Side-chain replacements in a nanobody against a monooxygenase

Target monooxygenase: MITIVAKNSIKQGKTEEFKLLAEKLINESRKESGCISYNLYEDSNNCNILTFIEEWENSEAINLHNNSEHFTSIVPKFGDLKQGQSEVNLYKRV

Starting nanobody (VHH): QVQLVESGGGLVQAGGSLRLSCAASGFTFSPIIMAWYRQAPGKQRELVAAISILGGTHYADFVKGRFTISRGNAKNTVYLQMNSLSVEDTAVYYCATLAWDLDGRRGWYWGQGTQVTVSS

Folding the sequences together gives this model.
């Protein structure tokens, strides 16, 4: 099991557009057989920080996700909504 | 450092064609997604097309079959074949990638852009 924490800083005024796209991404990603969970969280102290927390069965499931139609069609639309680079970290359960 | 270098822009008459190229370097693995965006004067930057490592593509609705994105994974290059160009396609075109940099961070990286001007 692999957990992905993807922290995104969003440009001022762009969080609602980001959330709408993210809802579509979440709904389609949860349909993937290797997806255990897929959720978006807002930082309690900064509403412009939106973080995906995802749980995948294995690295193969993540690779299939990265090549899925919903990833390829939606994730590029995030590219211009973000302020700077995302911070993405992978974890294994202990 | 991740670097993207666009080429192939220029002046073309309406109805004409151009092929844009982008070479990407400075990353740990092949870019997860390679994409083209454009920005016309006074407008927001908008996605044109995107392509995954395995060749799955997405096009914005305004493309209407006129453009084709492709990638050469061996050289980490992405191309945009633009046919049936009209004045509304005049913009700066940007190459962008979702990639893991050499520091192990995943993010979006942008080229400097190439100008496409379509004359009537």
């Amino acid at each position: 099991m692999i957990t992905i924490v993807a922290k995104n800083s969003i440009k001022q005024g762009k969080t609602e557009e980001f959330k709408l796209l993210a809802e579509k991404l979440i709904n389609e990603s949860r349909k993937e057989s290797g997806c255990i969970s897929y959720n978006l969280y807002e930082d309690s102290n900064n509403c412009n920080i939106l973080t995906f927390i995802e749980e995948w069965e294995n690295s193969e499931a993540i690779n299939l996700h990265n090549n899925s139609e919903h990833f390829t069609s939606i994730v590029p639309k995030f590219g211009d909504l973000k302020q700077g680079q995302s911070e993405v970290n992978l974890y294994k359960r202990v | 450092q991740v670097q993207l270098v666009e080429s192939g822009g220029g002046l073309v008459q309406a109805g004409g064609s151009l092929r844009l190229s982008c070479a990407a370097s400075g990353f740990t693995f092949s870019p997860i997604i390679m994409a083209w965006y454009r920005q016309a004067p006074g407008k927001q930057r908008e996605l044109v097309a995107a392509i995954s490592i395995l060749g799955g593509t997405h096009y914005a609705d305004f493309v209407k079959g006129r453009f084709t994105i492709s990638r050469g994974n061996a050289k980490n290059t992405v191309y945009l074949q633009m046919n049936s160009l009209s004045v509304e396609d005049t913009a700066v075109y940007y190459c962008a990638t979702l990639a893991w940099d050499l520091d192990g961070r995943r993010g979006w990286y942008w080229g400097q852009g190439t100008q496409v001007t379509v004359s009537s």

The site spans a largely helical stretch of the target, from Asn66 to Asp80, and a loop and strand around Gln85 and Val88. The binder's CDR1, CDR2 and framework face the helical part, while its CDR3 reaches both. Residues are numbered sequentially along each chain, not by an antibody scheme. Nothing here is measured in a lab: every structure and outcome is computed.

Each mutant is made from the parent, meaning the best design so far, and is compared with it.

1. How would A50V change the binder's engagement with the target? Prediction: It greatly weakens engagement. In the parent, Ala50 of CDR2 rests its methyl group against the target's Pro76. With valine there, the binder has no reliable modelled position on the target. A likely reason is that the space beside the proline ring is too tight for a branched side chain.

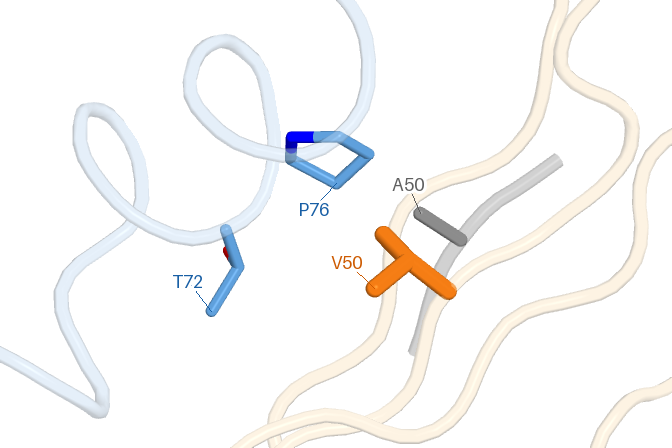
A50V is shown with the old side chain in gray, the new one in orange, and the target's Thr72 and Pro76 in blue. In every panel, a dashed line is a polar contact in that particular model; the text counts only contacts that most of the models share.

2. In what direction, if any, would Y109F move binding to the target? Prediction: Downward. Tyr109 in CDR3 lies against the target's Gln85, whereas phenylalanine only grazes it. The two side chains differ by just a hydroxyl, which may help seat the ring beside the polar glutamine, although no hydrogen bond between them is seen.

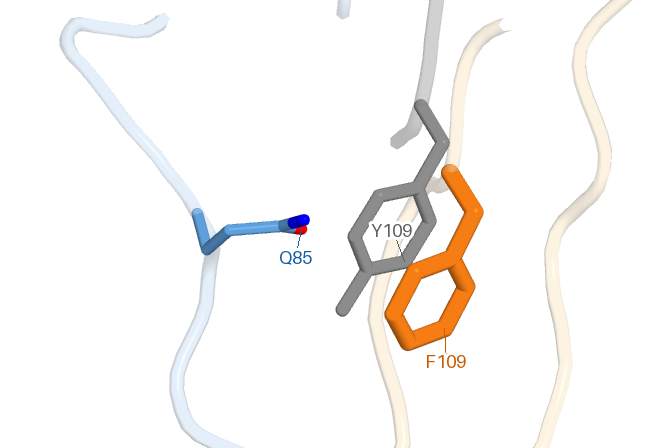
Y109F is shown beside the target's Gln85.

3. Consider Y109V. Does it raise, lower, or preserve binding to the target? Prediction: Lowers it sharply. The binder gives up the ring that meets the target's Gln85, and the complex can no longer be modelled with confidence. Since phenylalanine costs less, the reach and flat face of an aromatic ring probably matter here, and valine has neither.

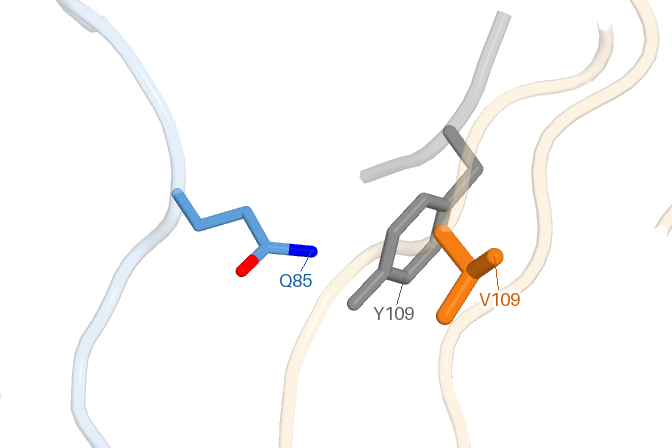
Y109V is shown with the target's Gln85.

4. Verdict on I53N? Prediction: Beneficial. Ile53 in CDR2 only brushes the target's Asn67, but asparagine in its place hydrogen-bonds to that residue through the backbone. The polar side chain may therefore help indirectly, by letting the loop settle differently. The gain comes even though the binder's Arg45 and Trp110 lose their packing against the target's Asp80 and Gly79, respectively. I53N is carried forward in the new parent.

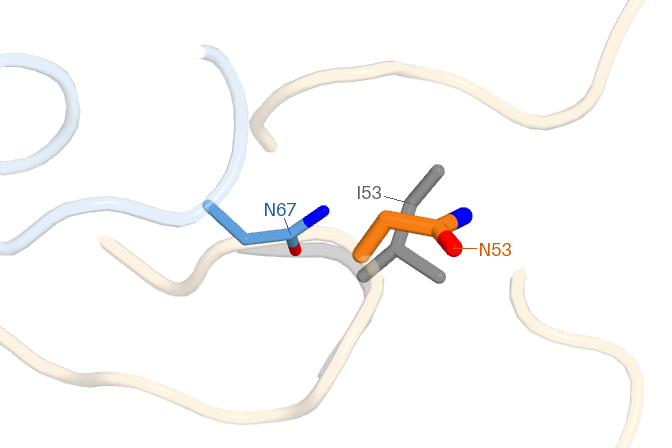
I53N is shown next to the target's Asn67.

5. How would L54T change the binder's engagement with the target? Prediction: It weakens engagement. Leu54 in CDR2 leans on the target's Asn67 and bonds to it through the backbone. Threonine keeps these contacts and adds a side-chain hydrogen bond, while the binder's Trp110 returns to the target's Gly79. The contacts do not explain the loss, though the new bond may be a poor trade for leucine's larger surface.

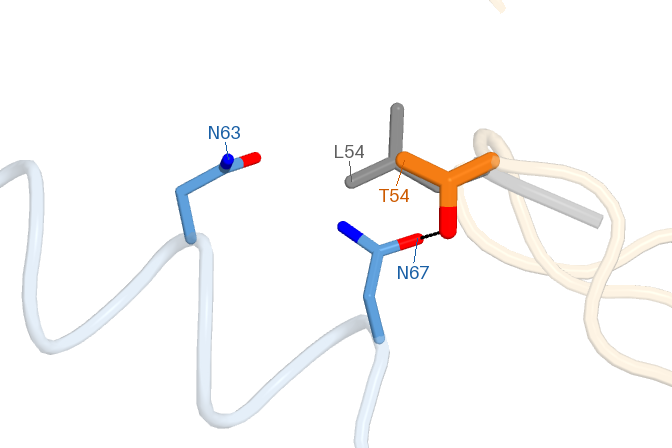
L54T is shown with the target's Asn63 and Asn67.

6. In what direction, if any, would R106D move binding to the target? Prediction: Steeply downward. In the current parent, Arg106 of CDR3 lies against the target's Val88 and forms a backbone-to-backbone hydrogen bond with Ser86 on the same strand. Aspartate keeps the packing but loses the bond. Its short side chain probably holds a charge too near a nonpolar surface, where arginine can offer a hydrocarbon stem.

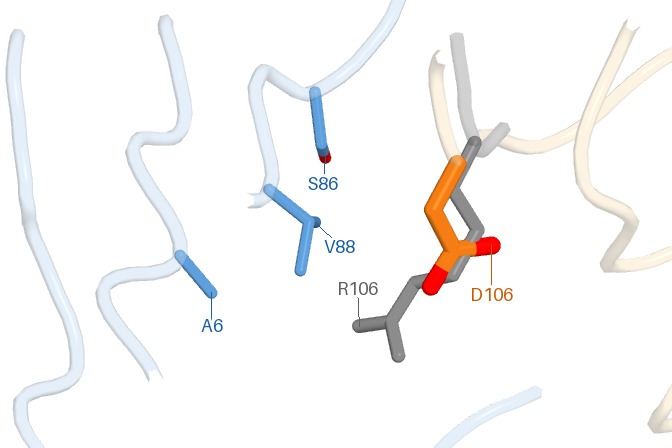
R106D is shown with the target's Ala6, Ser86 and Val88.

7. Consider S52H. Does it raise, lower, or preserve binding to the target? Prediction: Lowers it greatly. Ser52 in CDR2 sits close against the target's Asn67 and hydrogen-bonds to it. The histidine mutant yields no dependable bound arrangement. Histidine can also form hydrogen bonds, but its ring is probably too bulky for a space that suits a small hydroxyl.

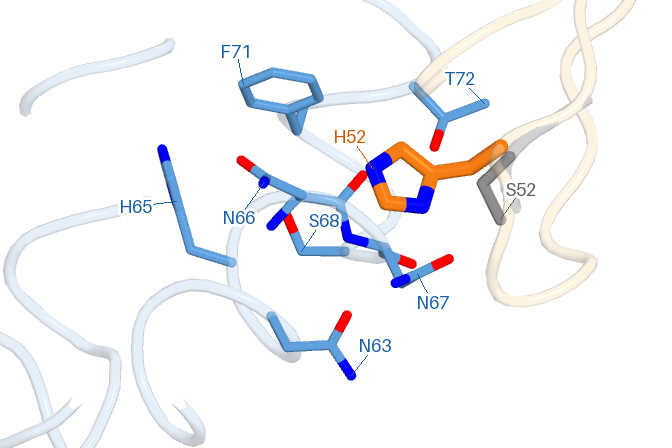
S52H is laid onto the parent's pose, with target residues including Asn66, Asn67, Phe71 and Thr72.

8. Verdict on L98V? Prediction: Strongly detrimental. Leu98 in CDR3 presses on the target's Phe71, while the shorter valine misses that ring and only skims the target's Val75. Other contacts shift as well: the binder's Ile33 moves from the target's Pro76 to Thr72, and the binder's Asn53 loses its bond to the target's Asn67. Hydrophobic character alone seems insufficient without the length to reach the ring.

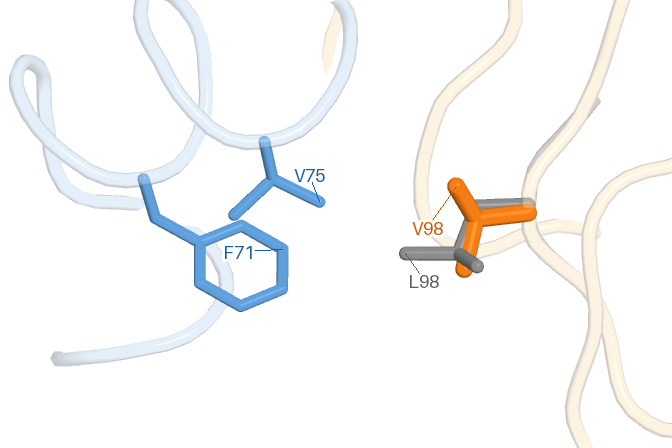
L98V is shown with the target's Phe71 and Val75.

9. How would A50S change the binder's engagement with the target? Prediction: It weakens engagement. Serine in this CDR2 position gains a hydrogen bond to the backbone of the target's Thr72, but gives up alanine's contact with the target's Pro76. Taken with the larger loss for valine, this suggests that the position needs a side chain both small and nonpolar.

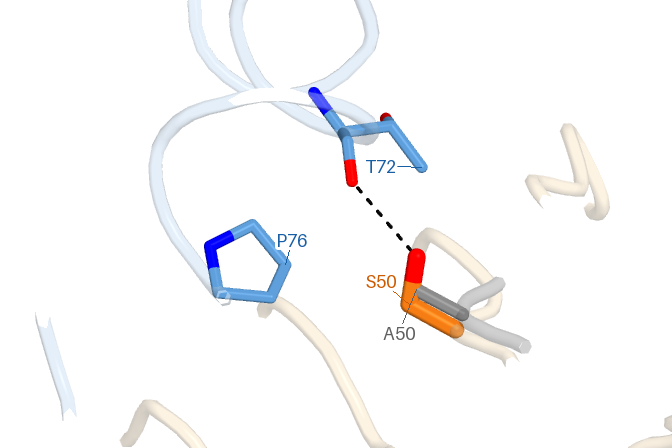
A50S is shown with the target's Thr72 and Pro76.

10. In what direction, if any, would I33E move binding to the target? Prediction: Far downward. Ile33 in CDR1 nestles against the target's Phe71, Val75 and Pro76, a hydrophobic patch on the helical face. With glutamate, the binder's placement becomes uncertain. Burying a carboxylate there would presumably strip away its water without supplying a charged partner.

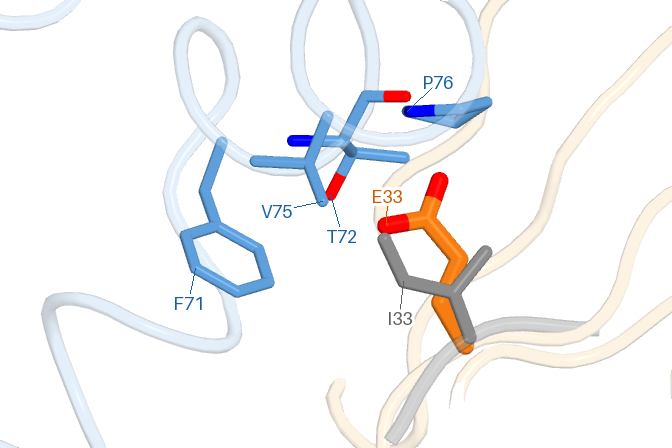
I33E is laid onto the parent's pose beside the target's Phe71, Thr72, Val75 and Pro76.

11. Consider R106Y. Does it raise, lower, or preserve binding to the target? Prediction: Roughly preserves it. Like arginine, tyrosine at this CDR3 position meets the target's Val88 and pairs its backbone with that of the target's Ser86. The binder's Trp110 also regains contact with the target's Gly79. A positive charge thus appears dispensable, but with no clear gain the parent keeps Arg106.

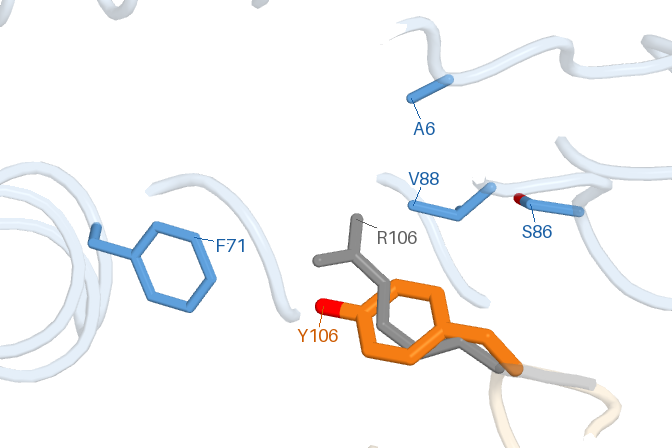
R106Y is shown with the target's Ala6, Phe71, Ser86 and Val88.

12. Verdict on I33W? Prediction: Strongly detrimental. The binder's Ile33 fits against the target's Phe71, Val75 and Pro76, and with tryptophan in its place no convincing complex emerges. The indole is largely nonpolar, so the likely trouble is size: it may prop the two surfaces apart.

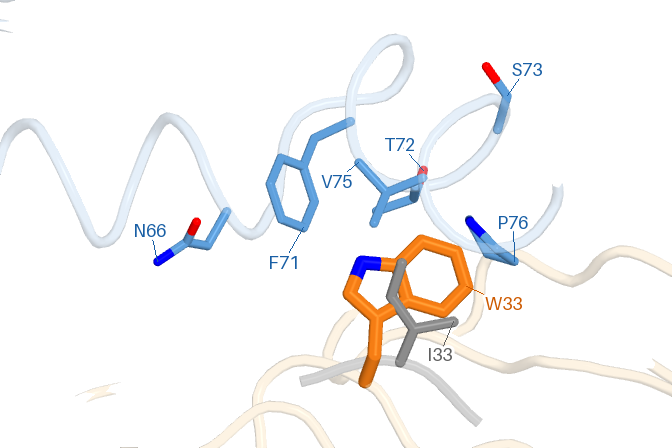
I33W is shown among target residues including Phe71, Thr72, Val75 and Pro76.

13. How would G107Q change the binder's engagement with the target? Prediction: It leaves engagement about unchanged. Gly107 in CDR3 makes only glancing contact with the target's Gln85, and glutamine does no more, so the added side chain seems to find little to hold. The binder's Leu47 and His58 lose contact with the target's Lys77 and Thr72, respectively, at no evident net cost. The parent keeps glycine.

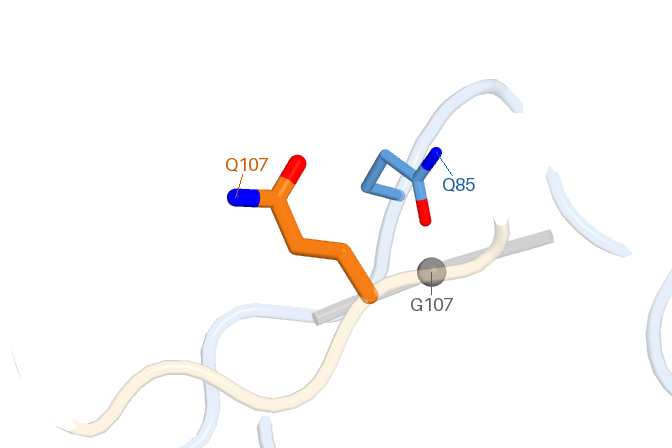
G107Q is shown near the target's Gln85.

14. In what direction, if any, would W108N move binding to the target? Prediction: Sharply downward. Trp108 in CDR3 covers the target's Val75, Pro76 and Gly79, and its backbone bonds to the target's Gln85. Asparagine retains that bond and the glycine contact, and adds a hydrogen bond to the target's Lys82, but reaches neither the valine nor the proline. The polar contact apparently cannot make up for the indole's broad hydrophobic face.

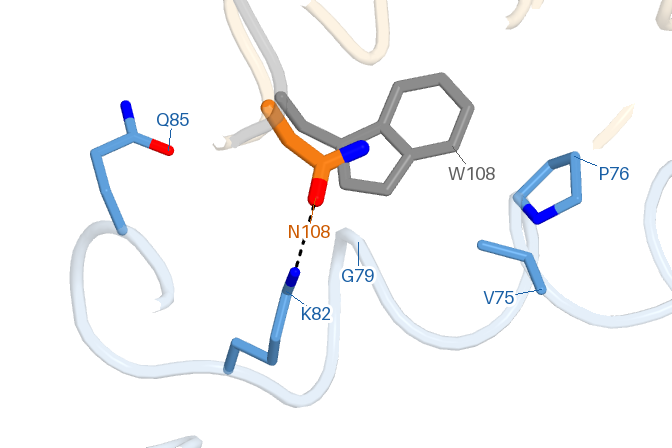
W108N is shown with the target's Val75, Pro76, Gly79, Lys82 and Gln85.

15. Consider I32W. Does it raise, lower, or preserve binding to the target? Prediction: Lowers it severely. Ile32 in CDR1 is tucked against the target's Asn66 and Phe71, and the tryptophan mutant cannot be placed reliably. As at the binder's neighboring position 33, the large rigid ring probably needs more room than the helical face allows.

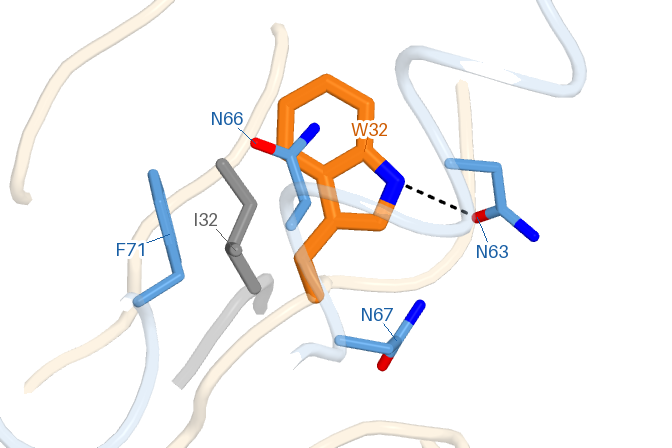
I32W is shown with the target's Asn63, Asn66, Asn67 and Phe71.

16. Verdict on G56V? Prediction: Beneficial. Gly56 in CDR2 just reaches the target's Thr72, while valine lightly touches the target's Asn67, Ser68 and Glu69 as well. Meanwhile, the binder's Ile33 trades contact with the target's Pro76 for Thr72. Valine may fill a shallow gap or steady the loop, but such faint contacts leave the cause uncertain. G56V joins I53N in the parent.

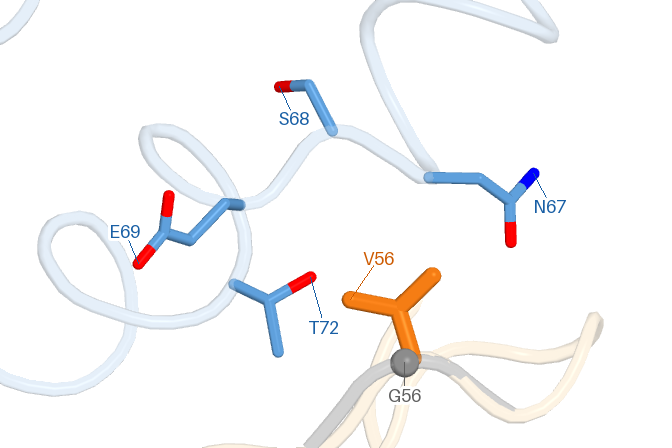
G56V is shown with the target's Asn67, Ser68, Glu69 and Thr72.

17. How would R106F change the binder's engagement with the target? Prediction: It strengthens engagement. In this parent, Arg106 of CDR3 still meets the target's Val88 but lacks the backbone bond to the target's Ser86. Phenylalanine keeps the packing and restores the bond, and the binder's Gly107 gains a backbone hydrogen bond to the target's Gln85. A nonpolar ring may seat the loop better along the strand. Tyrosine's neutral result comes from a different parent, so the difference cannot be pinned on its hydroxyl. R106F is carried forward.

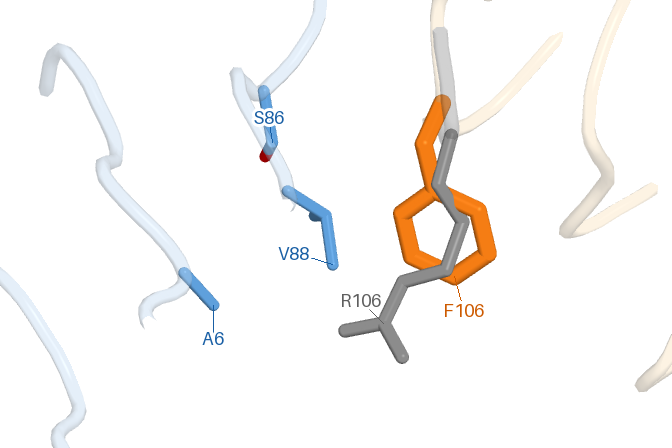
R106F is shown with the target's Ala6, Ser86 and Val88.

18. In what direction, if any, would I33L move binding to the target? Prediction: No clear direction; it stays about where it is. Ile33 in CDR1 now contacts the target's Phe71 and Thr72, and leucine extends this to Val75 and Pro76 without an evident benefit. Given the losses with glutamate and tryptophan, moderate size and nonpolar character seem to matter more than exact branching. The parent keeps isoleucine.

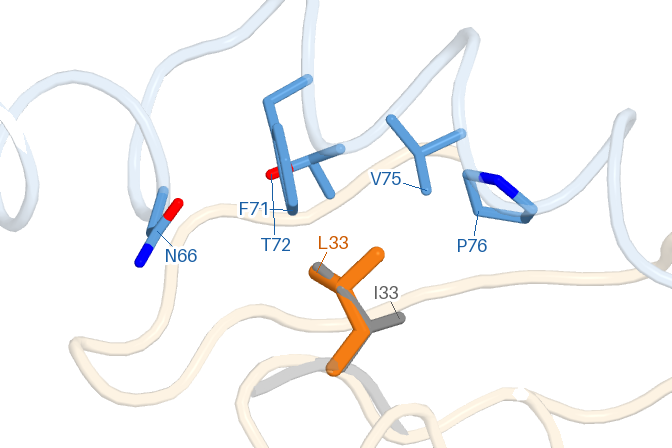
I33L is shown with the target's Asn66, Phe71, Thr72, Val75 and Pro76.

19. Consider L54Y. Does it raise, lower, or preserve binding to the target? Prediction: Preserves it, more or less. Tyrosine in this CDR2 position keeps leucine's packing and backbone bond with the target's Asn67. It also reaches the target's Asn63, lying against it and forming a hydrogen bond. As with threonine, extra polar bonding brings no net gain, perhaps because water already satisfies these groups. Leucine stays in the parent.

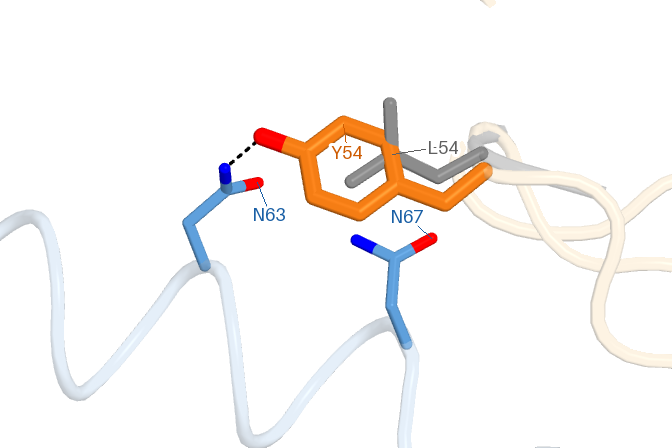
L54Y is shown with the target's Asn63 and Asn67.

The best design overall carries I53N/G56V/R106F and is predicted to engage the target far better than the starting nanobody, with a confidently modelled interface.

Final nanobody: QVQLVESGGGLVQAGGSLRLSCAASGFTFSPIIMAWYRQAPGKQRELVAAISNLGVTHYADFVKGRFTISRGNAKNTVYLQMNSLSVEDTAVYYCATLAWDLDGRFGWYWGQGTQVTVSS

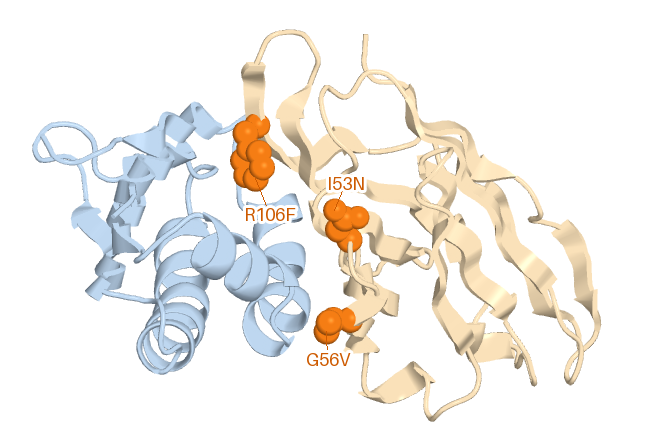
The whole final complex is shown with the target in pale blue, the binder in pale orange, and the side chains of I53N/G56V/R106F as orange spheres.

What does this target want from a binder? The predictions favor closely fitted nonpolar side chains over the target's helical patch of Phe71, Val75 and Pro76. On the binder, that means isoleucine at 32, isoleucine or leucine at 33, a small alanine at 50, the reach of leucine at 98 and the broad ring of tryptophan at 108. Framework residues also contact this face, although no mutant tests them: in the final model, the binder's Tyr37 bonds to the backbone of the target's Pro76, and its Arg45 forms a salt bridge with the target's Asp80.

On either side of that patch, the favored designs rely largely on backbone hydrogen bonds. Around the target's Asn67, CDR2 does best with a small serine at 52, asparagine at 53, leucine or tyrosine at 54 and valine at 56. Along the target's Gln85, Ser86 and Val88, CDR3 does best with phenylalanine at 106 and tyrosine at 109, while 107 accepts glycine or glutamine.

The predictions disfavor extra bulk at binder positions 32, 33, 50 and 52, acidic side chains at 33 and 106, and shorter ones at 98, 108 and 109. They also weigh against trading nonpolar surface for a side-chain hydrogen bond: A50S, L54T and W108N each gain such a bond, and each lowers predicted binding.